Q: The target is a bacterial Nudix hydrolase domain-containing protein, with this sequence: MFEYSAGGVAMREGSVLLIRTHDAKGRTVWGFPKGKLHAGETAQQAAVREVEEETGWRCRIETELPNSEYWFQRKGQRVKKTVRWFRMTPVELAGETDGEVDEVAWVPIGEALGRLTYDTDRDHLKQASGAGAADAG

The starting binder is a nanobody, numbered sequentially along its chain: EVQLVESGGGLVQPGGSLRLSCVGSGRLFRYMNVGWYRQAPGQEPEFLARITRRGSAYYADSVKGRFTISRDLAKSTVYLQMDYLKPEDTAVYYCNAERSQFDDEAWGQGTQVTVSS

Co-folded model of the target and the binder:
Amino acid sequence: MFEYSAGGVAMREGSVLLIRTHDAKGRTVWGFPKGKLHAGETAQQAAVREVEEETGWRCRIETELPNSEYWFQRKGQRVKKTVRWFRMTPVELAGETDGEVDEVAWVPIGEALGRLTYDTDRDHLKQASGAGAADAG
Amino acid sequence: EVQLVESGGGLVQPGGSLRLSCVGSGRLFRYMNVGWYRQAPGQEPEFLARITRRGSAYYADSVKGRFTISRDLAKSTVYLQMDYLKPEDTAVYYCNAERSQFDDEAWGQGTQVTVSS
């Protein structure tokens, strides 16, 4: 069984857009916005939509980053989940955050590495930062 | 653990209305997005509507204008108001609760809606 999501790493001038949520035990989790594709959506469309829904920021995709893939169990069936990730640039603050997000923050990249909760998100940030640094330089 | 119980299904004539309820238990329910899906025999499940923690609603084109999703956080309940029902709306209706940042989700056992003259 396969499941697909898309997410965004939005960056501006040395900062990255993070969201704060909480896990099942109420523990704080800092990460990047992502969500499942809707019927008929491309991964690019889903990523832009999810970033706007979770953060309020309308963004434009710059490039695709390496995807993440992992397995989990749902009702005794193995599910392979693929998350397609995109580096983005903010266009405008188009609304307020909605959904499960408790906080939205632009965080300097150096600080963001320590603030992110999961190593996989640190990898996404490094990949986005490496791509951006190469492009800028 | 989040558990969901649907109710409000039944037999209704074409053009009629029903209001489905999805009662959630567990501490995480208030943080979850809640959606309604339906499945008729021999068909794939169909997304109908979703409501976020903060009350933003999204609808499939097939039900836009006829169905309204709403949420009462104090009662831990999500509602699906279904108006102008058609025979094609006949299905088992399920609620689902999920968080987009995590893989956990919950499903109810479903409630039958039958639209027949």

A: Every structure here, and every gain, loss or tie, is a computed estimate rather than a measurement.

Q: Is this binder improved by Y31M, in CDR1?

A: It appears not; predicted binding is about the same. Tyrosine and methionine both only graze target Glu100, so the starting design remains the incumbent.

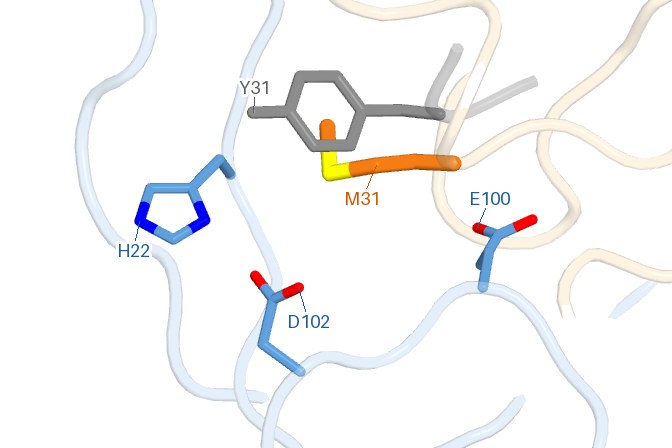
Y31M near target His22, Glu100 and Asp102, with the old side chain gray, the new one orange and target residues blue. Throughout, dashed lines are the polar contacts of just the one model drawn; the discussion ignores those that don't recur across predictions.

Q: Do S100E and D103E, in CDR3, leave binding intact?

A: No, they are predicted to impair it. Binder Ser100 hydrogen-bonds to target Glu54 and Glu100, while binder Asp103 pairs with target Lys81. The candidate has no reliable pose, so its contacts cannot explain the loss.

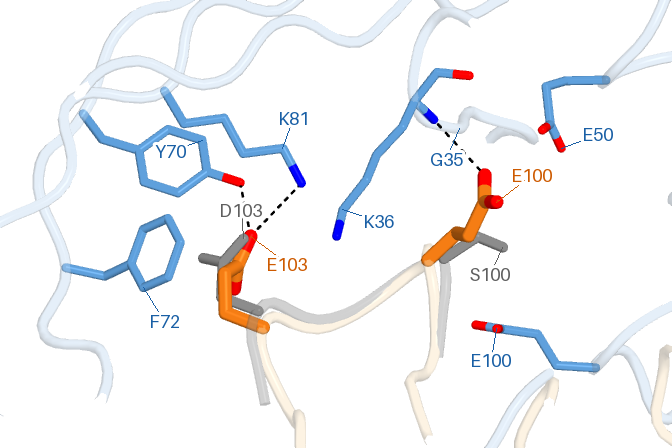
S100E and D103E with target Tyr70, Lys81 and Glu100.

Q: After S100K and Q101N, how well does the nanobody bind?

A: Probably less well. Binder Gln101 hydrogen-bonds to the backbone of target Lys34, which a shorter asparagine might not reach. However, the pose is again uncertain, and neither mutation is isolated.

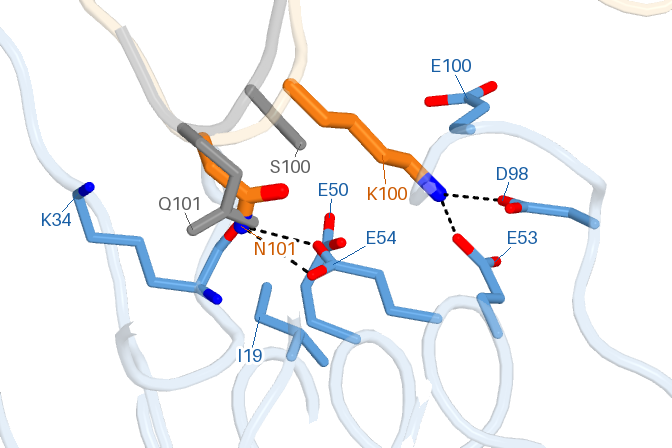
S100K and Q101N with target Lys34, Glu54 and Glu100.

Q: Does N33K, in CDR1, raise, lower or preserve binding?

A: It raises predicted binding. The asparagine has no stable contact, whereas lysine forms salt bridges with Glu50, Glu53 and Glu54 on a target helix. These apparently outweigh repulsion from target Arg49. This candidate becomes the incumbent.

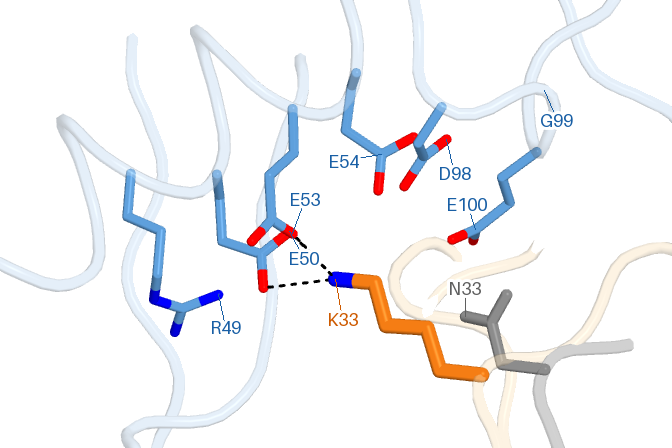
N33K with target Arg49, Glu50, Glu53 and Glu54.

Q: Is the incumbent improved by F102R, in CDR3?

A: It appears not; predicted binding worsens. The phenylalanine rests against target Thr21, His22, Asp23 and Val29. Arginine leaves that patch for target Tyr118 and finds no salt bridge, perhaps a poor return for its charge.

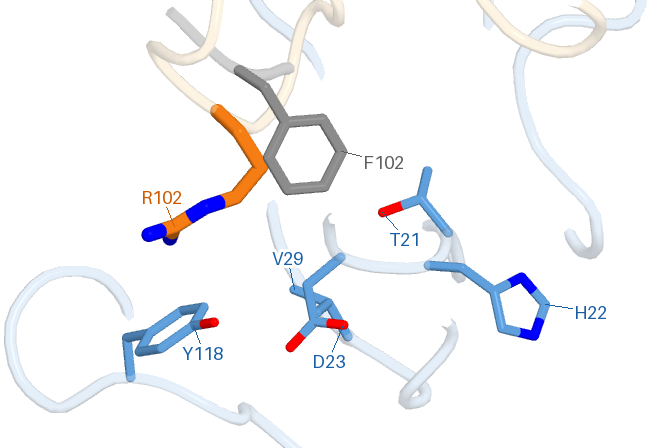
F102R with target His22, Val29 and Tyr118.

Q: Does D103Y leave binding intact?

A: No, the predicted loss is large. Tyrosine still touches target Tyr70 and Phe72, but gives up the salt bridge to target Lys81 and a backbone hydrogen bond to target Arg74. Packing seems unable to replace those polar contacts.

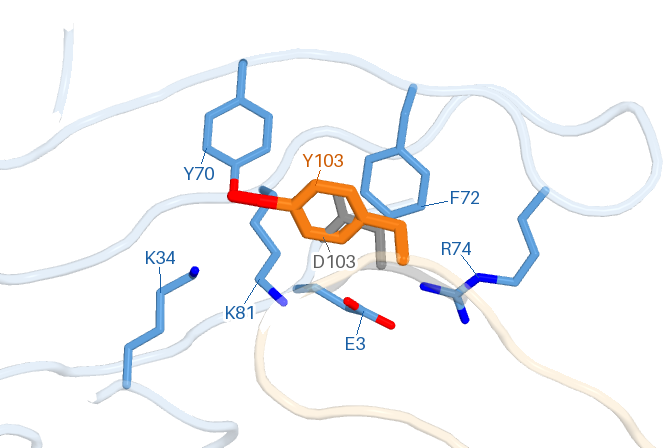
D103Y with target Tyr70, Phe72, Arg74 and Lys81.

Q: How well does it bind after K33R and, in CDR3, R99N?

A: Probably less well. Binder Arg33 pairs with target Glu50 and Glu100 but misses Glu53 and Glu54. Binder Asn99 loses the arginine's hydrogen bond to the backbone of target His22. Either could be responsible.

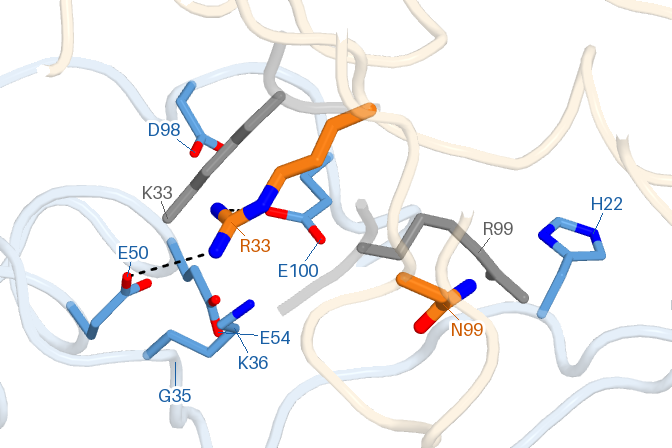
K33R and R99N with target His22, Glu50, Glu54 and Glu100.

Q: What do K33H, T52H, R99E and Q101Y do together?

A: They sharply lower predicted binding, leaving no trustworthy pose. They replace the side chains that engage the target's acidic helix, Asp98, His22 and Lys34, but the blame cannot be divided.

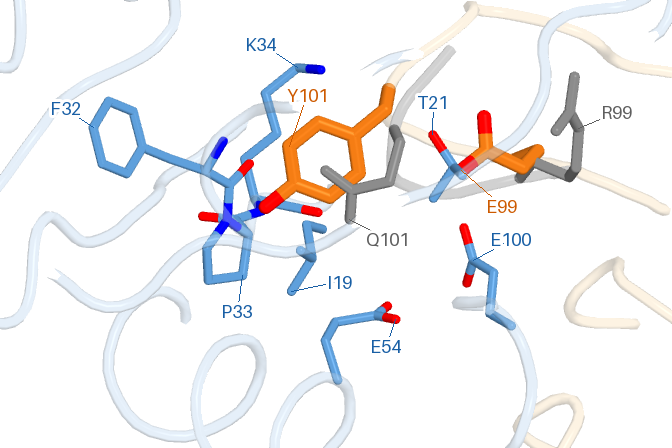
Q101Y and R99E, laid onto the earlier design's pose, with target Ile19, Lys34 and Glu100.

Q: Is the incumbent improved by Y31N, Y58K, S100I and E105D?

A: It appears not; predicted binding weakens. Binder Asn31 gains a backbone hydrogen bond with target Glu100, but binder Lys58, in CDR2, loses the tyrosine's contacts with target His38 and Ala39. Isoleucine cannot make serine's side-chain hydrogen bonds, and binder Asp105 keeps target Lys36 while losing Arg74. No single cause is isolated.

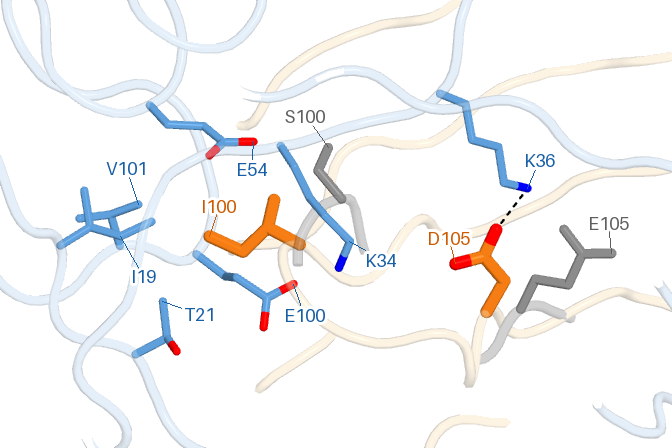
S100I and E105D with target Lys36, Glu54 and Glu100.

Q: Do R54W, in CDR2, and R99F leave binding intact?

A: No, predicted binding falls steeply. Binder Arg54 pairs with target Glu96 and hydrogen-bonds along that loop, whereas tryptophan only rests on target Gly99. Binder Phe99 trades the bond to target His22 for packing on Ala24. Both rings displace polar contacts, a plausible cost.

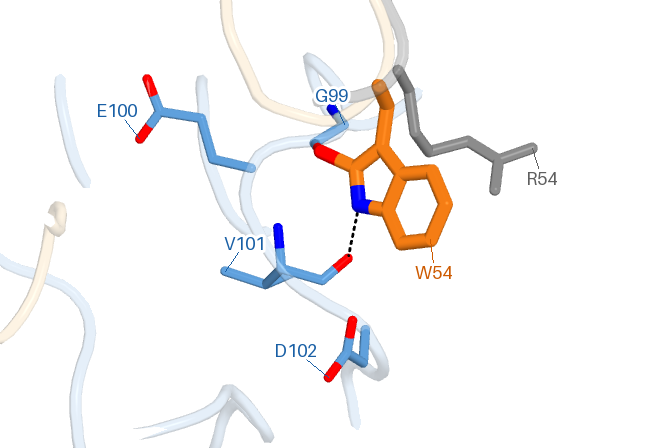
R54W, with the old binder laid onto the new pose, beside target Gly99 and Glu100.

Q: After Q101R, how well does it bind?

A: Probably less well. Arginine gains a salt bridge with target Asp121 and a hydrogen bond to target Phe32, but loses the bonds to target Lys34 and Glu100. It also brings positive charge near that lysine, which may explain why neutral glutamine fits better.

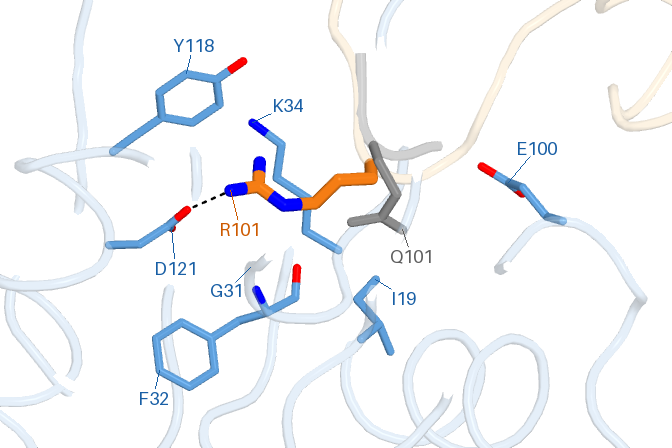
Q101R with target Phe32, Lys34, Glu100 and Asp121.

Q: Do K33Y and S100K raise, lower or preserve binding?

A: They lower it in the prediction. Binder Tyr33 hydrogen-bonds to target Asp98 but surrenders the helix salt bridges. Binder Lys100 pairs with target Glu50, Glu53 and Asp98, yet relocating the charge does not appear to compensate.

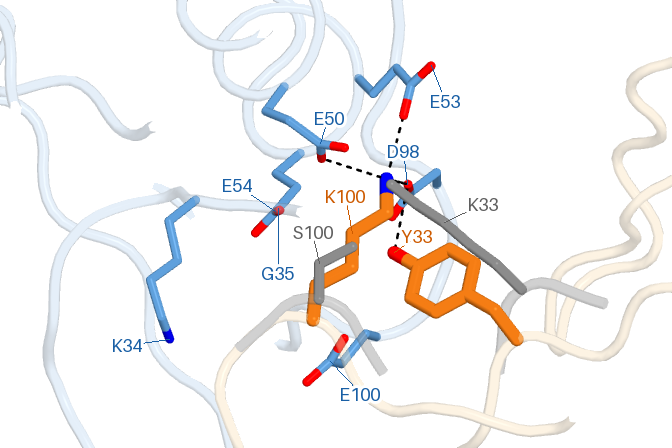
S100K and K33Y with target Glu50, Glu53, Glu54 and Asp98.

Q: Is the incumbent improved by E105Y, in CDR3?

A: It appears not; modelled binding declines. Tyrosine hydrogen-bonds to target Glu3 and packs against Phe72 and Arg74. Glutamate's salt bridges to target Lys36 and Arg74 are seemingly worth more.

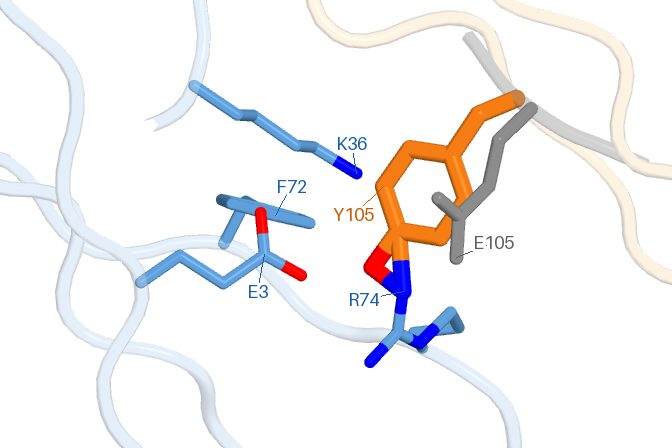
E105Y with target Glu3, Lys36, Phe72 and Arg74.

Q: Does S100D leave binding intact?

A: Yes, and it is predicted to improve it. Serine's bonds to target Glu54 and Glu100 give way to salt bridges with target Lys34 and Lys81 and a hydrogen bond to target Ser5. The short acid seems to suit these basic neighbors despite nearby target Glu3. This is the new incumbent.

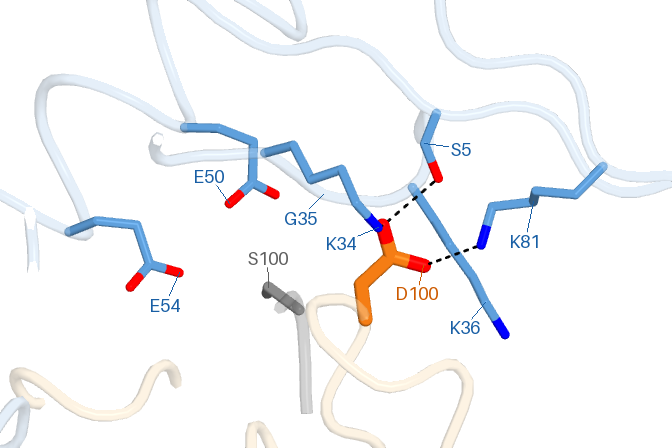
S100D with target Ser5, Lys34 and Lys81.

Q: After T52L and S56R, both in CDR2, how well does it bind?

A: Probably better. Threonine only brushes target Glu53, while leucine packs against both Glu53 and Asp98. Arginine replaces an unengaged serine and forms a salt bridge with target Asp98. Binder Asp100 also shifts, exchanging its links to target Ser5 and the Lys34 side chain for the Lys36 backbone. Both mutations carry forward, their shares of the gain unknown.

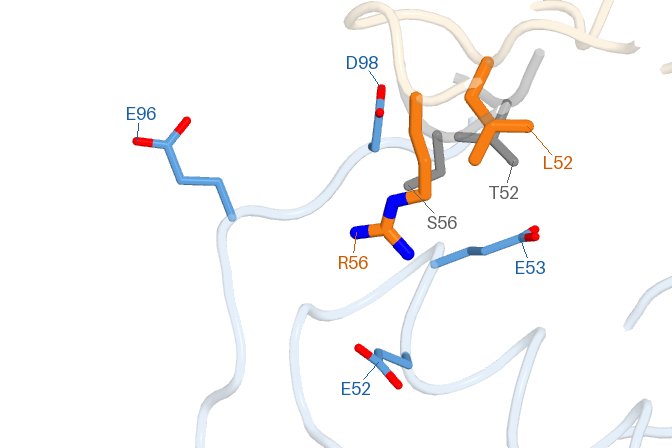
S56R and T52L with target Glu53, Glu96 and Asp98.

Q: What does R99I do to binding?

A: It greatly lowers predicted binding. Isoleucine cannot donate arginine's hydrogen bond to the backbone of target His22, and the salt bridge between binder Arg56 and target Asp98 disappears too. Binder Arg99 may therefore steady the wider interface.

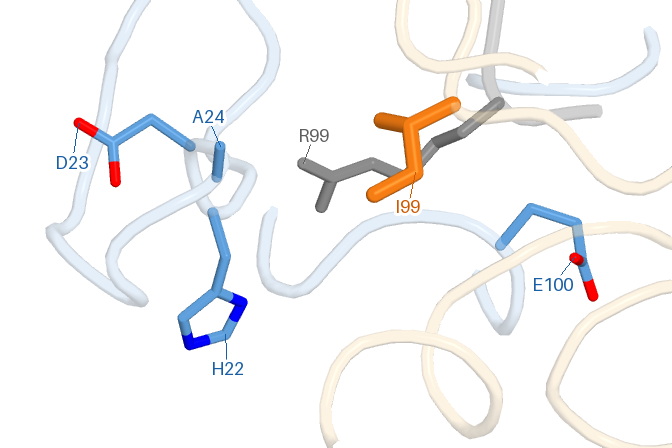
R99I with target His22, Asp23 and Glu100.

Q: Is the incumbent improved by D103M?

A: It appears not; predicted binding drops. Methionine still packs on target Tyr70 and Phe72 but loses the bonds to Tyr70, Arg74 and Lys81. As with tyrosine, the missing carboxylate is a likely reason.

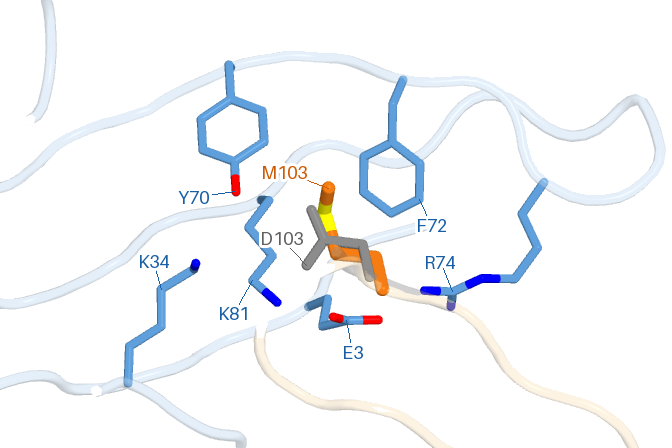
D103M with target Tyr70, Phe72, Arg74 and Lys81.

Q: Do L28F, G55Y, A57T and F102N leave binding intact?

A: Yes, and together they improve predicted binding. Binder Phe28, in CDR1, adds target His22 to leucine's contact with Ala24. In CDR2, Tyr55 adds packing on target Asp98 and a hydrogen bond to the Glu96 backbone, while Thr57, like alanine, makes no lasting contact. Binder Asn102 largely gives up phenylalanine's packing, so that packing seems dispensable in this combination. All four are kept, though none can be credited alone.

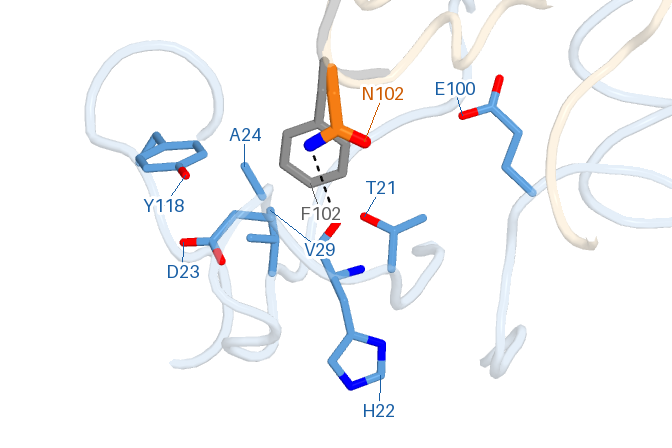
F102N with target Thr21, His22, Asp23 and Val29.

Q: Which design is best overall?

A: This last candidate, predicted to bind far better than the start, with a confidently modelled interface. It carries L28F, N33K, T52L, G55Y, S56R, A57T, S100D and F102N: EVQLVESGGGLVQPGGSLRLSCVGSGRFFRYMKVGWYRQAPGQEPEFLARILRRYRTYYADSVKGRFTISRDLAKSTVYLQMDYLKPEDTAVYYCNAERDQNDDEAWGQGTQVTVSS

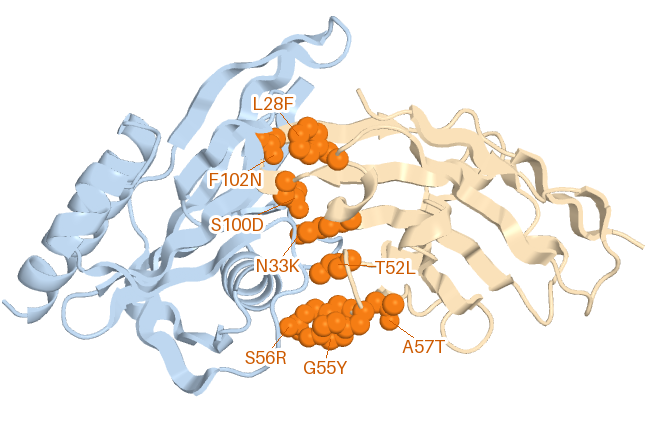
The final complex, with the target pale blue, the binder pale orange and side chains that differ from the start as orange spheres.

Q: What does this target want from a binder?

A: The predictions favor charges matched to each patch. Binder Lys33 serves the acidic helix at target Glu50, Glu53 and Glu54. Binder Arg54 and Arg56 engage the target's Glu96 to Asp98 loop, alongside packing from Leu52 and Tyr55, though these were changed only in groups.

In CDR3, they favor Arg99 and Gln101 for hydrogen bonds to the target backbone at His22 and Lys34. They also favor acids: binder Asp100 beside target Lys34 to Lys36, Asp103 at target Lys81, and Glu105 between target Lys36 and Arg74.

They disfavor trading the charges at binder positions 99, 103 and 105 for hydrophobic or aromatic side chains, and placing arginine at 101 or 102.